# Substitutions in an antibody Fv against a bacterial cold-shock domain

## The starting design

The starting design was an antibody Fv of 240 residues, modelled against a bacterial protein containing a cold-shock domain (CSD). All structures and binding effects described here were computed, not measured.

Target sequence: MAQGTVKWFNGAKGFGFITPEGGGADLFVHSSALGGDLQRLEDGQSVRFTVTQGAKGLQATEVSTC

Starting Fv: VH: QVQLQESGPGLVKPSETLSLTCTVSGGSSSLRKRTWGWIRQPPGKGLEWIGSILNAENTNYNPSLKSRVTISVDTSKNQFSLKMNSMTAADTAVYYCAREDLILVDFPRGTISLYLAYWGQGTLVTVSS VL: QSALTQPPSVSGAPGQRVAISCTGSSAIIGGGSAFHWYQQLPRTAPKLLIYGSTNRASGVPDRFSGSQSGTSASLVITGLQPEDEADYFCQSYVYRSDVFVFGTGTKVTVL

Predicted starting complex, target first:
Amino acid sequence: MAQGTVKWFNGAKGFGFITPEGGGADLFVHSSALGGDLQRLEDGQSVRFTVTQGAKGLQATEVSTC
Amino acid sequence: QVQLQESGPGLVKPSETLSLTCTVSGGSSSLRKRTWGWIRQPPGKGLEWIGSILNAENTNYNPSLKSRVTISVDTSKNQFSLKMNSMTAADTAVYYCAREDLILVDFPRGTISLYLAYWGQGTLVTVSS
Amino acid sequence: QSALTQPPSVSGAPGQRVAISCTGSSAIIGGGSAFHWYQQLPRTAPKLLIYGSTNRASGVPDRFSGSQSGTSASLVITGLQPEDEADYFCQSYVYRSDVFVFGTGTKVTVL
Repeated sequence: MAQGTVKWFNGAKGFGFITPEGGGADLFVHSSALGGDLQRLEDGQSVRFTVTQGAKGLQATEVSTC
Repeated sequence: QVQLQESGPGLVKPSETLSLTCTVSGGSSSLRKRTWGWIRQPPGKGLEWIGSILNAENTNYNPSLKSRVTISVDTSKNQFSLKMNSMTAADTAVYYCAREDLILVDFPRGTISLYLAYWGQGTLVTVSS
Repeated sequence: QSALTQPPSVSGAPGQRVAISCTGSSAIIGGGSAFHWYQQLPRTAPKLLIYGSTNRASGVPDRFSGSQSGTSASLVITGLQPEDEADYFCQSYVYRSDVFVFGTGTKVTVL
């Protein structure tokens, strides 16, 4: 599991970006990839996630708050 | 795979309210984390988007229909619904429910597009006296 | 009008190539848009064919391909088959206004 900080999340459209801890490119996150009962993220929130290769580049899955 | 099925009356009288339900089965673990839409097609005509709902709460409607449309979700039944008030003969169409999926168009700016990944089979609604 | 314009019909013999244009207004569609395509066989629901301008949906033969130039898109069918006779619709999403726009539709006839 990787860690990072929510750069921003658009709750009305259900997507955003995570800045990974330790650097690297921002990761796309969609609301369908949020774990448990989590339906949205907040800007600046600390998160854990799995990095996967999507058709659009690297993205975060199984996202949870930490 | 996700499957969608429309249900509701096939005949509606002018000025009355249309009420349709879409039942979602297969593949999906939660309606709350997806975007769901309604589309219609008058017989022999093109497609018209009616509206969408994200996360069981964030609605977005076609501006030309917005004043008479309501979309809602019942997560306990895996269903989402369309209500359309003040029906006229011009509203006669096949009504489809669909799942909307998102694709990133401009990575640095976060610009997205939406498309209709899975469609129900459609249900004809006729508005007639 | 916020429509995406398509030719009403195109035709080709089996094995031939046909192309369907989807012409959008830059004032309405805007830059940075993507285009999606749906196939509608007679008396059936539409089915996703191409998304994100170039990506084939699962199960779609590689004789179907999509491309984009600016606010316009094209769907190409090579090796045309009788079962490709259908209506084809392009669609875009206008991000700034949060609306779906469908093309006018094209009937493909296999001669």

Numbering runs sequentially along each chain. Binder residues are marked VH or VL, and unmarked residues in the text belong to the target.

CDR-H3 lay across the target's strands, with VH L102, VH L104, VH F107 and VH I112 covering an aromatic patch formed by F15, F17, F28 and H30. VH I103 rested against K56. In CDR-H1, VH K33 hydrogen-bonded to the short helix at S31 and S32 and to the following loop, while VH R32 leaned on Q39. CDR-H2 met the G11 to K13 loop, and VL D98 formed a salt bridge with K13.

Each candidate was built from, and compared with, the best design so far, called the incumbent.

## VH R34Y and VH G110E

Together these substitutions were predicted to be harmless, and the incumbent stayed. The tyrosine lay against S32 as the arginine had. In CDR-H3, glycine had only grazed the aromatic patch, whereas glutamate paired with K7, hydrogen-bonded to W8 and rested on W8 and F17. It also approached the negatively charged D26, which may have offset those gains.

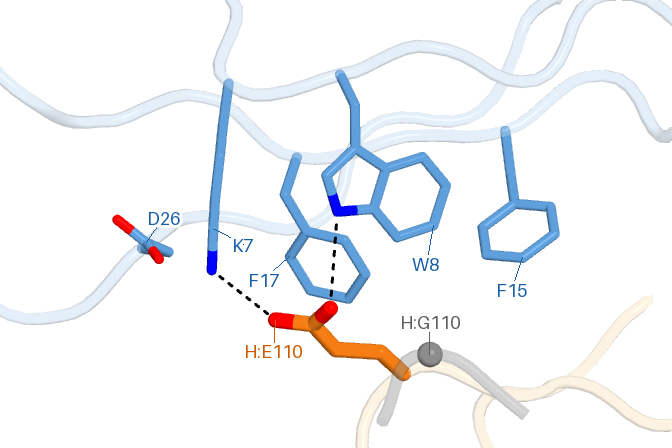
VH G110E near K7, W8, F15, F17 and D26, with the old side chain gray, the new one orange and target residues blue. The close-ups each come from a single predicted structure, whose polar contacts are dashed; only those that persist from model to model count as bonds in the text.

## VH L104E

Predicted affinity was lower with this substitution, and it was dropped. Leucine had touched F17, F28 and K56. Glutamate lost F17 and formed no salt bridge with K56, so it probably placed an uncompensated charge on a greasy surface.

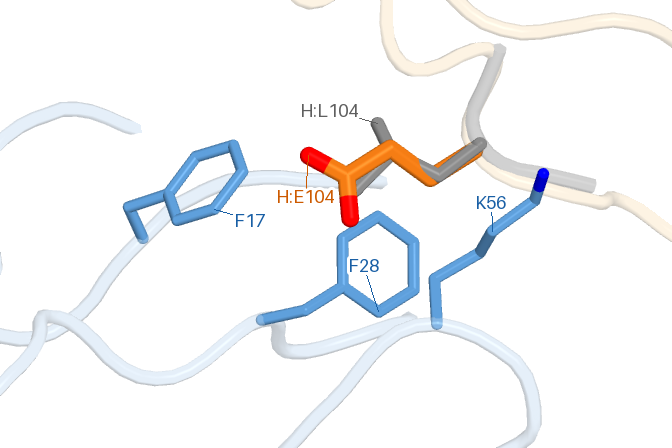
VH L104E with target F17, F28 and K56.

## VH L54S

Computed binding hardly moved, so leucine stayed. It had covered A12 and K13 from CDR-H2, while serine merely brushed A12. A new hydrogen bond from VH N55 to the G11 backbone may have made up the difference.

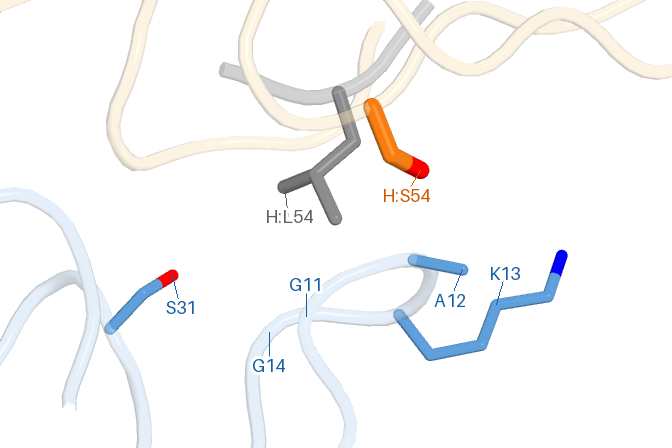
VH L54S beside target G11 to G14 and S31.

## VH L102Q and VH G110K

This pair was predicted to be harmful and was discarded. The candidate could not be placed reliably on the target, leaving its contacts unknown. Replacing the leucine on F15, F28 and H30 with a polar residue could have been responsible, as could bringing a lysine near K7.

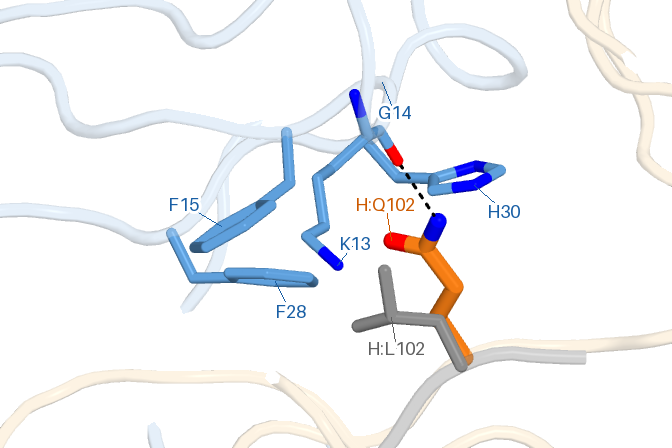
VH L102Q with target K13, G14, F15, F28 and H30.

## VH R32Y

Tyrosine left predicted affinity about where it was and was not adopted. It lay against Q39 just as arginine had, suggesting that this contact did not need a positive charge.

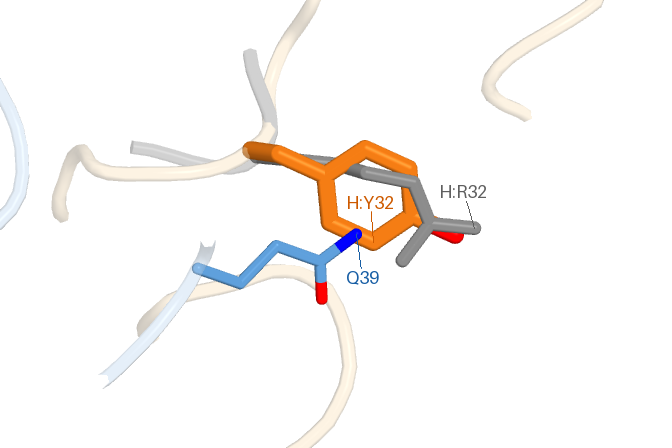
VH R32Y next to target Q39.

## VH R32L

Computed binding went up, and this candidate became the incumbent. Leucine also rested on Q39, and VL Y95 lost its contact with K13, so the contacts did not explain the gain. A compact nonpolar side chain may simply have suited the site better than arginine or tyrosine.

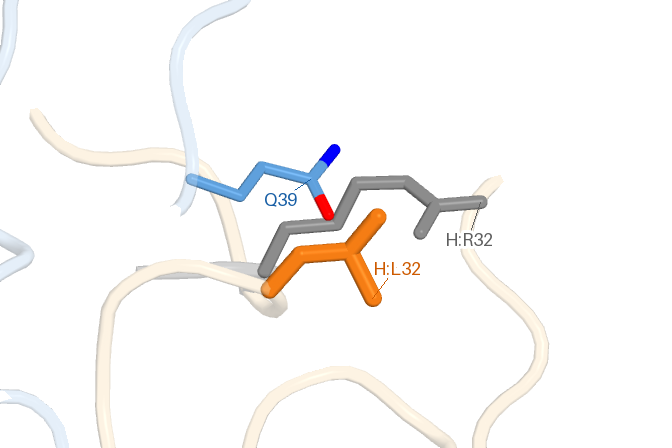
VH R32L next to target Q39.

## VH L54A

Alanine was predicted to be harmful, and leucine was retained. Like serine, it gave up K13 and only skimmed A12, while VH N55 bonded to G11. This time, however, VH K33 lost its backbone bond to S32, VH N58 its bond to G11, and VH L104 its contact with F28. That wider loosening may explain why the two small residues fared differently.

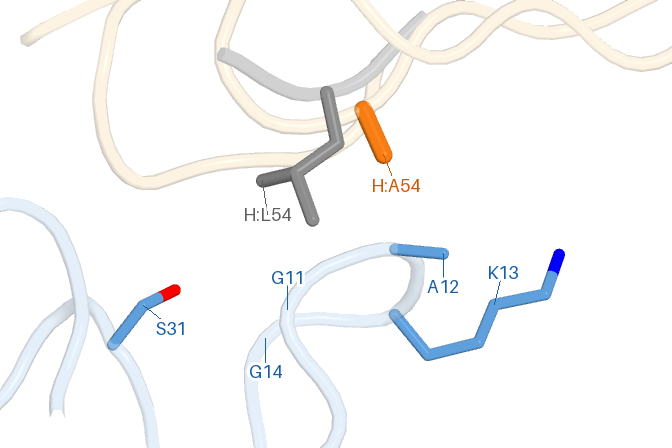
VH L54A beside target G11 to G14 and S31.

## VH L32I and VL Y93M

Predicted affinity was lower for this candidate, which was set aside. Isoleucine, which branches closer to the backbone than leucine, scarcely reached Q39, although VH N55 gained a bond to that residue's backbone. In CDR-L3, methionine lost the tyrosine's faint contact with K13. Either substitution could have carried the cost.

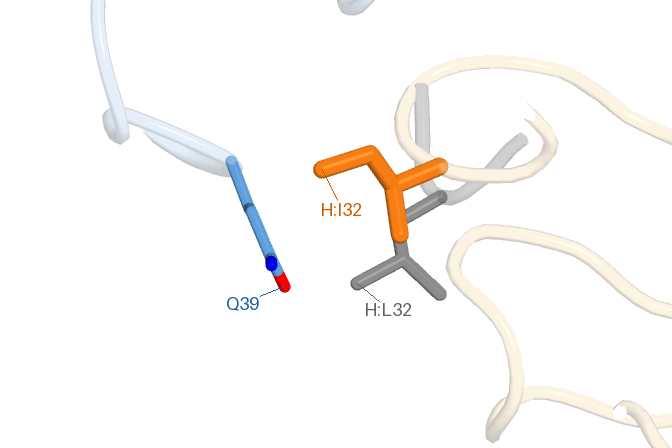
VH L32I next to target Q39.

## VH I103F

This substitution was predicted to be helpful and was carried forward. Phenylalanine lay against K56, as isoleucine had, but its neighbours engaged more closely: the VH V105 backbone bonded to K56, and VH F107 reached K56 and G57. The ring may have settled CDR-H3 against this target loop.

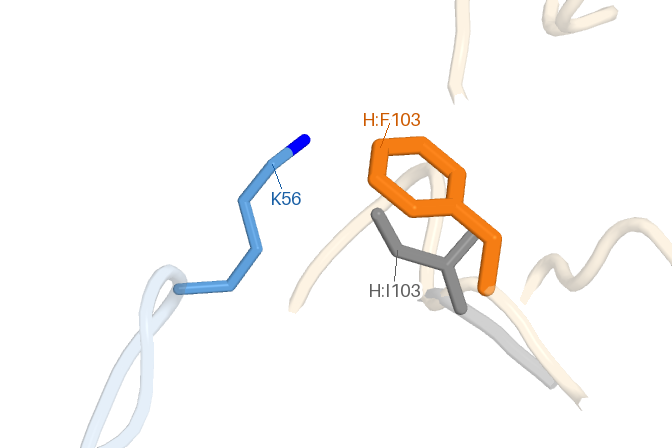
VH I103F with target K56.

## VH L102W

With tryptophan, computed binding went up, giving a new incumbent. Leucine had covered F15, F28 and H30. The larger ring left F15 but spanned F28, H30, K56 and Q59, and its backbone hydrogen-bonded to K56. VH I112 gained F28, and the VL Y95 backbone bonded to K13. The contacts recently acquired by VH V105 and VH F107 disappeared, but the broad fit of the indole apparently outweighed them.

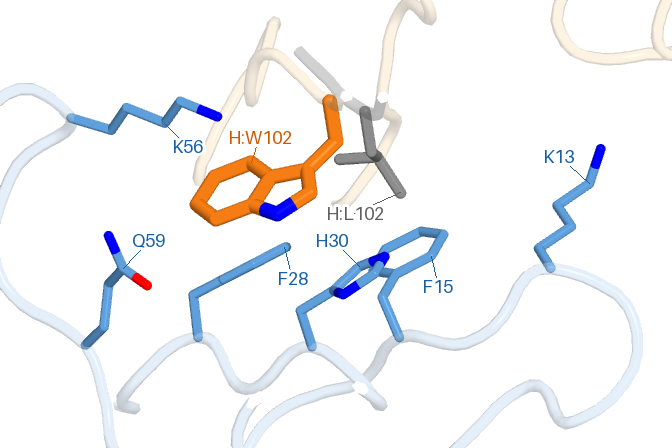
VH L102W among target K13, F15, F28, H30, K56 and Q59.

## VH Y115E

Predicted affinity was far lower, and tyrosine was kept. Its hydrogen bond to K56 had been exchanged for a salt bridge, a seemingly attractive trade. However, VH W102 shifted from F28 and Q59 toward K13 and F15, and VH N58 lost its bond to G11. The new charge pair probably could not repay the disturbed tryptophan packing.

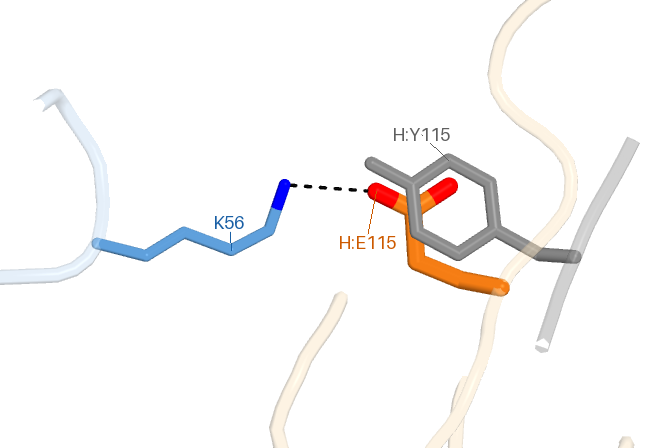
VH Y115E with target K56.

## VL Y93F

Removing this hydroxyl was predicted to be harmless, and the incumbent was unchanged. Tyrosine had only grazed K13, and phenylalanine made no lasting target contact, consistent with a position at the margin of the interface.

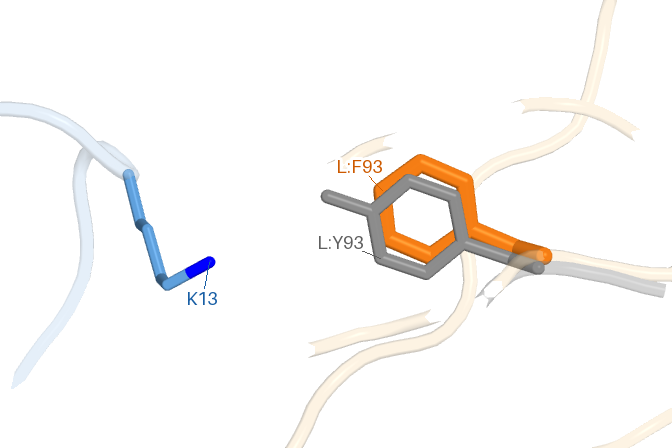
VL Y93F near target K13.

## VH G110D and VH Y115W

Computed binding stayed roughly level, and neither substitution was kept. Aspartate rested on W8 and F17 but, being shorter than glutamate, lacked its bonds to K7 and W8. Tryptophan lost the tyrosine's hydrogen bond to K56, while VH D106 paired with that lysine and VH F107 left F17. The tyrosine's bond therefore seemed replaceable, at least in this combination.

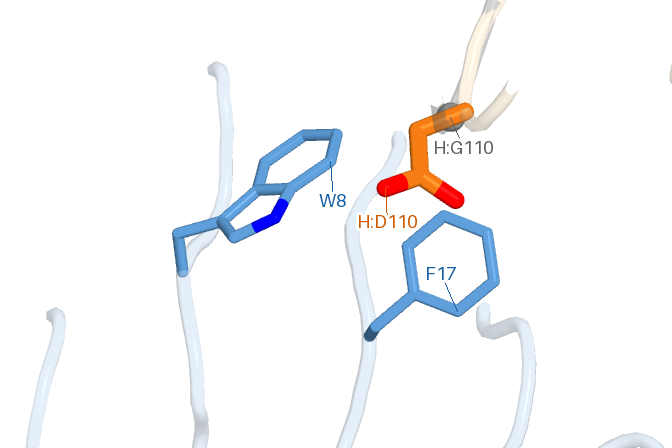
VH G110D with target W8 and F17.

## VH K33Q and VH N55W

Computed binding went down with this pair, so the incumbent stood. Glutamine preserved most of the lysine's hydrogen bonds but lost the one to the G36 backbone, along with the packing on S31. Tryptophan spread over G11, Q39 and R40, where asparagine had just brushed Q39. VH W102 gained a bond to H30 but lost Q59. The added surface brought no net benefit, though neither substitution could be blamed alone.

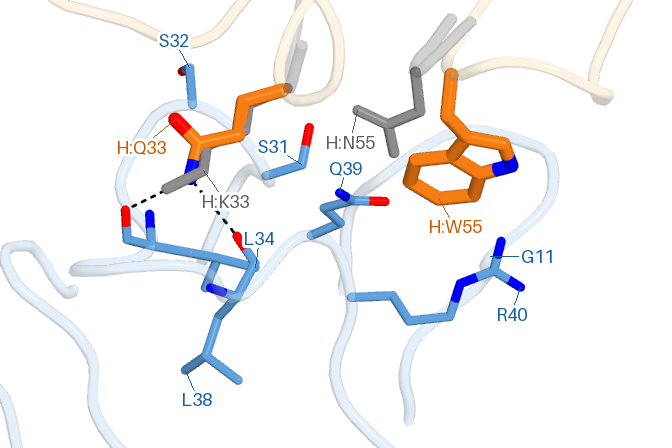
VH K33Q and VH N55W with target G11, S31, S32, L34, L38, Q39 and R40.

## VH F107Q and VH G110E

The combination was predicted to be helpful and became the incumbent. Glutamine gave up the phenylalanine's contact with F17 and found no steady partner. Glutamate again paired with K7, bonded to W8 and lay on W8 and F17, still close to D26. The same glutamate contacts had brought no gain alongside VH R34Y, so the benefit may have depended on the partner substitution or on the intervening changes.

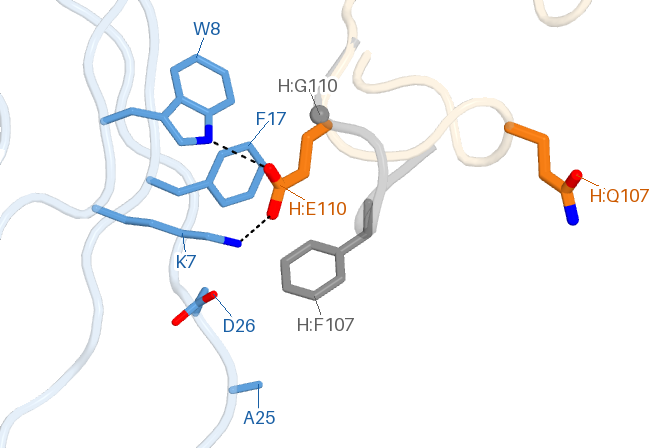
VH G110E and VH F107Q with target K7, W8, F17, A25 and D26.

## VH W102L

Restoring leucine was predicted to be very harmful, and tryptophan remained. Leucine returned to F15, F28 and H30, abandoning K56 and Q59. VH D101 lost a salt bridge to K56, VH I112 lost F28, and VL Y95 lost its backbone bond to K13. VH residues 103 to 105 picked up contacts with K56 without rescuing the candidate, suggesting that tryptophan organized much of its surroundings.

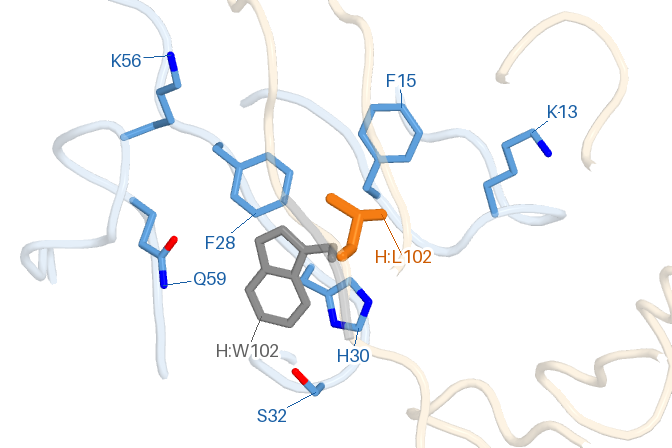
VH W102L among target K13, F15, F28, H30, S32, K56 and Q59.

## VH L114F and VL Y95Q

Computed binding went down sharply, and both substitutions were discarded. Phenylalanine reached F15, where leucine had made no steady target contact. The VL tyrosine had covered K13 and F15 and bonded to K13 through its backbone, whereas glutamine hardly touched F15. Losing that ring was a plausible cause, but crowding by the new phenylalanine could not be excluded.

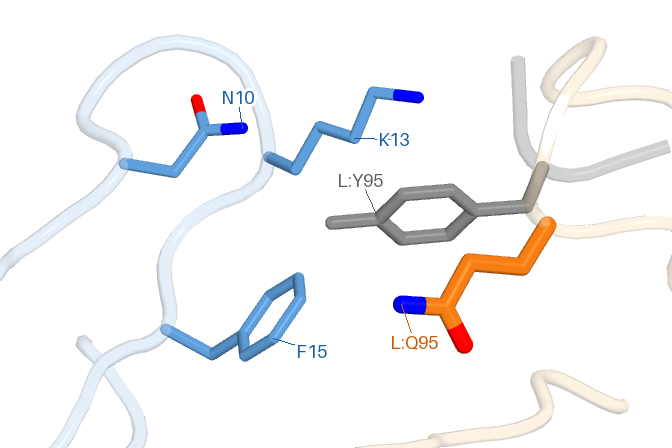
VL Y95Q with target N10, K13 and F15.

## The final design

The best design overall carried VH R32L, VH L102W, VH I103F, VH F107Q and VH G110E, with VL unchanged. Its predicted affinity was far higher than that of the start, and its interface was modelled with confidence.

Final Fv: VH: QVQLQESGPGLVKPSETLSLTCTVSGGSSSLLKRTWGWIRQPPGKGLEWIGSILNAENTNYNPSLKSRVTISVDTSKNQFSLKMNSMTAADTAVYYCAREDWFLVDQPRETISLYLAYWGQGTLVTVSS VL: QSALTQPPSVSGAPGQRVAISCTGSSAIIGGGSAFHWYQQLPRTAPKLLIYGSTNRASGVPDRFSGSQSGTSASLVITGLQPEDEADYFCQSYVYRSDVFVFGTGTKVTVL

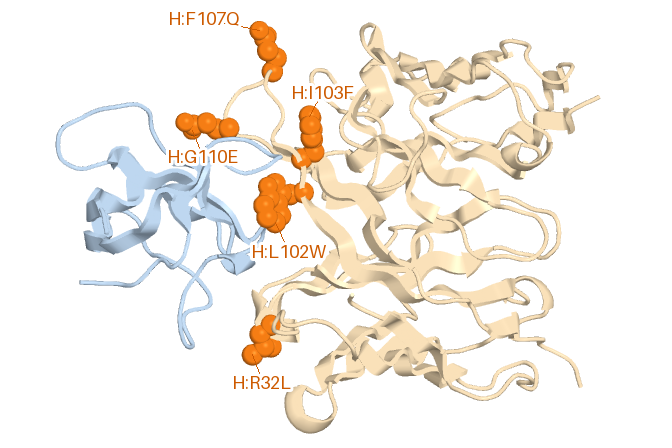
The whole final complex, with the target pale blue, the binder pale orange and side chains that differ from the start as orange spheres.

## What this target wants from a binder

The predictions favored nonpolar coverage of the aromatic strands. The clearest preference was tryptophan at VH 102, bridging F28 and H30 to K56 and Q59, supported by both its introduction and its reversal. VH L104 and VH I112 completed the cover. Phenylalanine was favored at VH 103, although it had no steady target contact in the final model.

Around this core, the favored design placed acidic side chains against target lysines: VH D101 at K56, VL D98 at K13 and VH E110 at K7, the last helping only in a candidate that also carried VH Q107. It held Q39 with leucine at VH 32, the backbone from S31 to L38 with lysine at VH 33, and K13 and F15 with tyrosine at VL 95. Support for those last two came from paired substitutions and was less direct.

The predictions argued against glutamate at VH 104 or VH 115, alanine at VH 54, and a return to leucine at VH 102. An extra salt bridge or a larger contact surface was no guarantee of higher computed affinity, especially when it unsettled the packing on the target's aromatic face.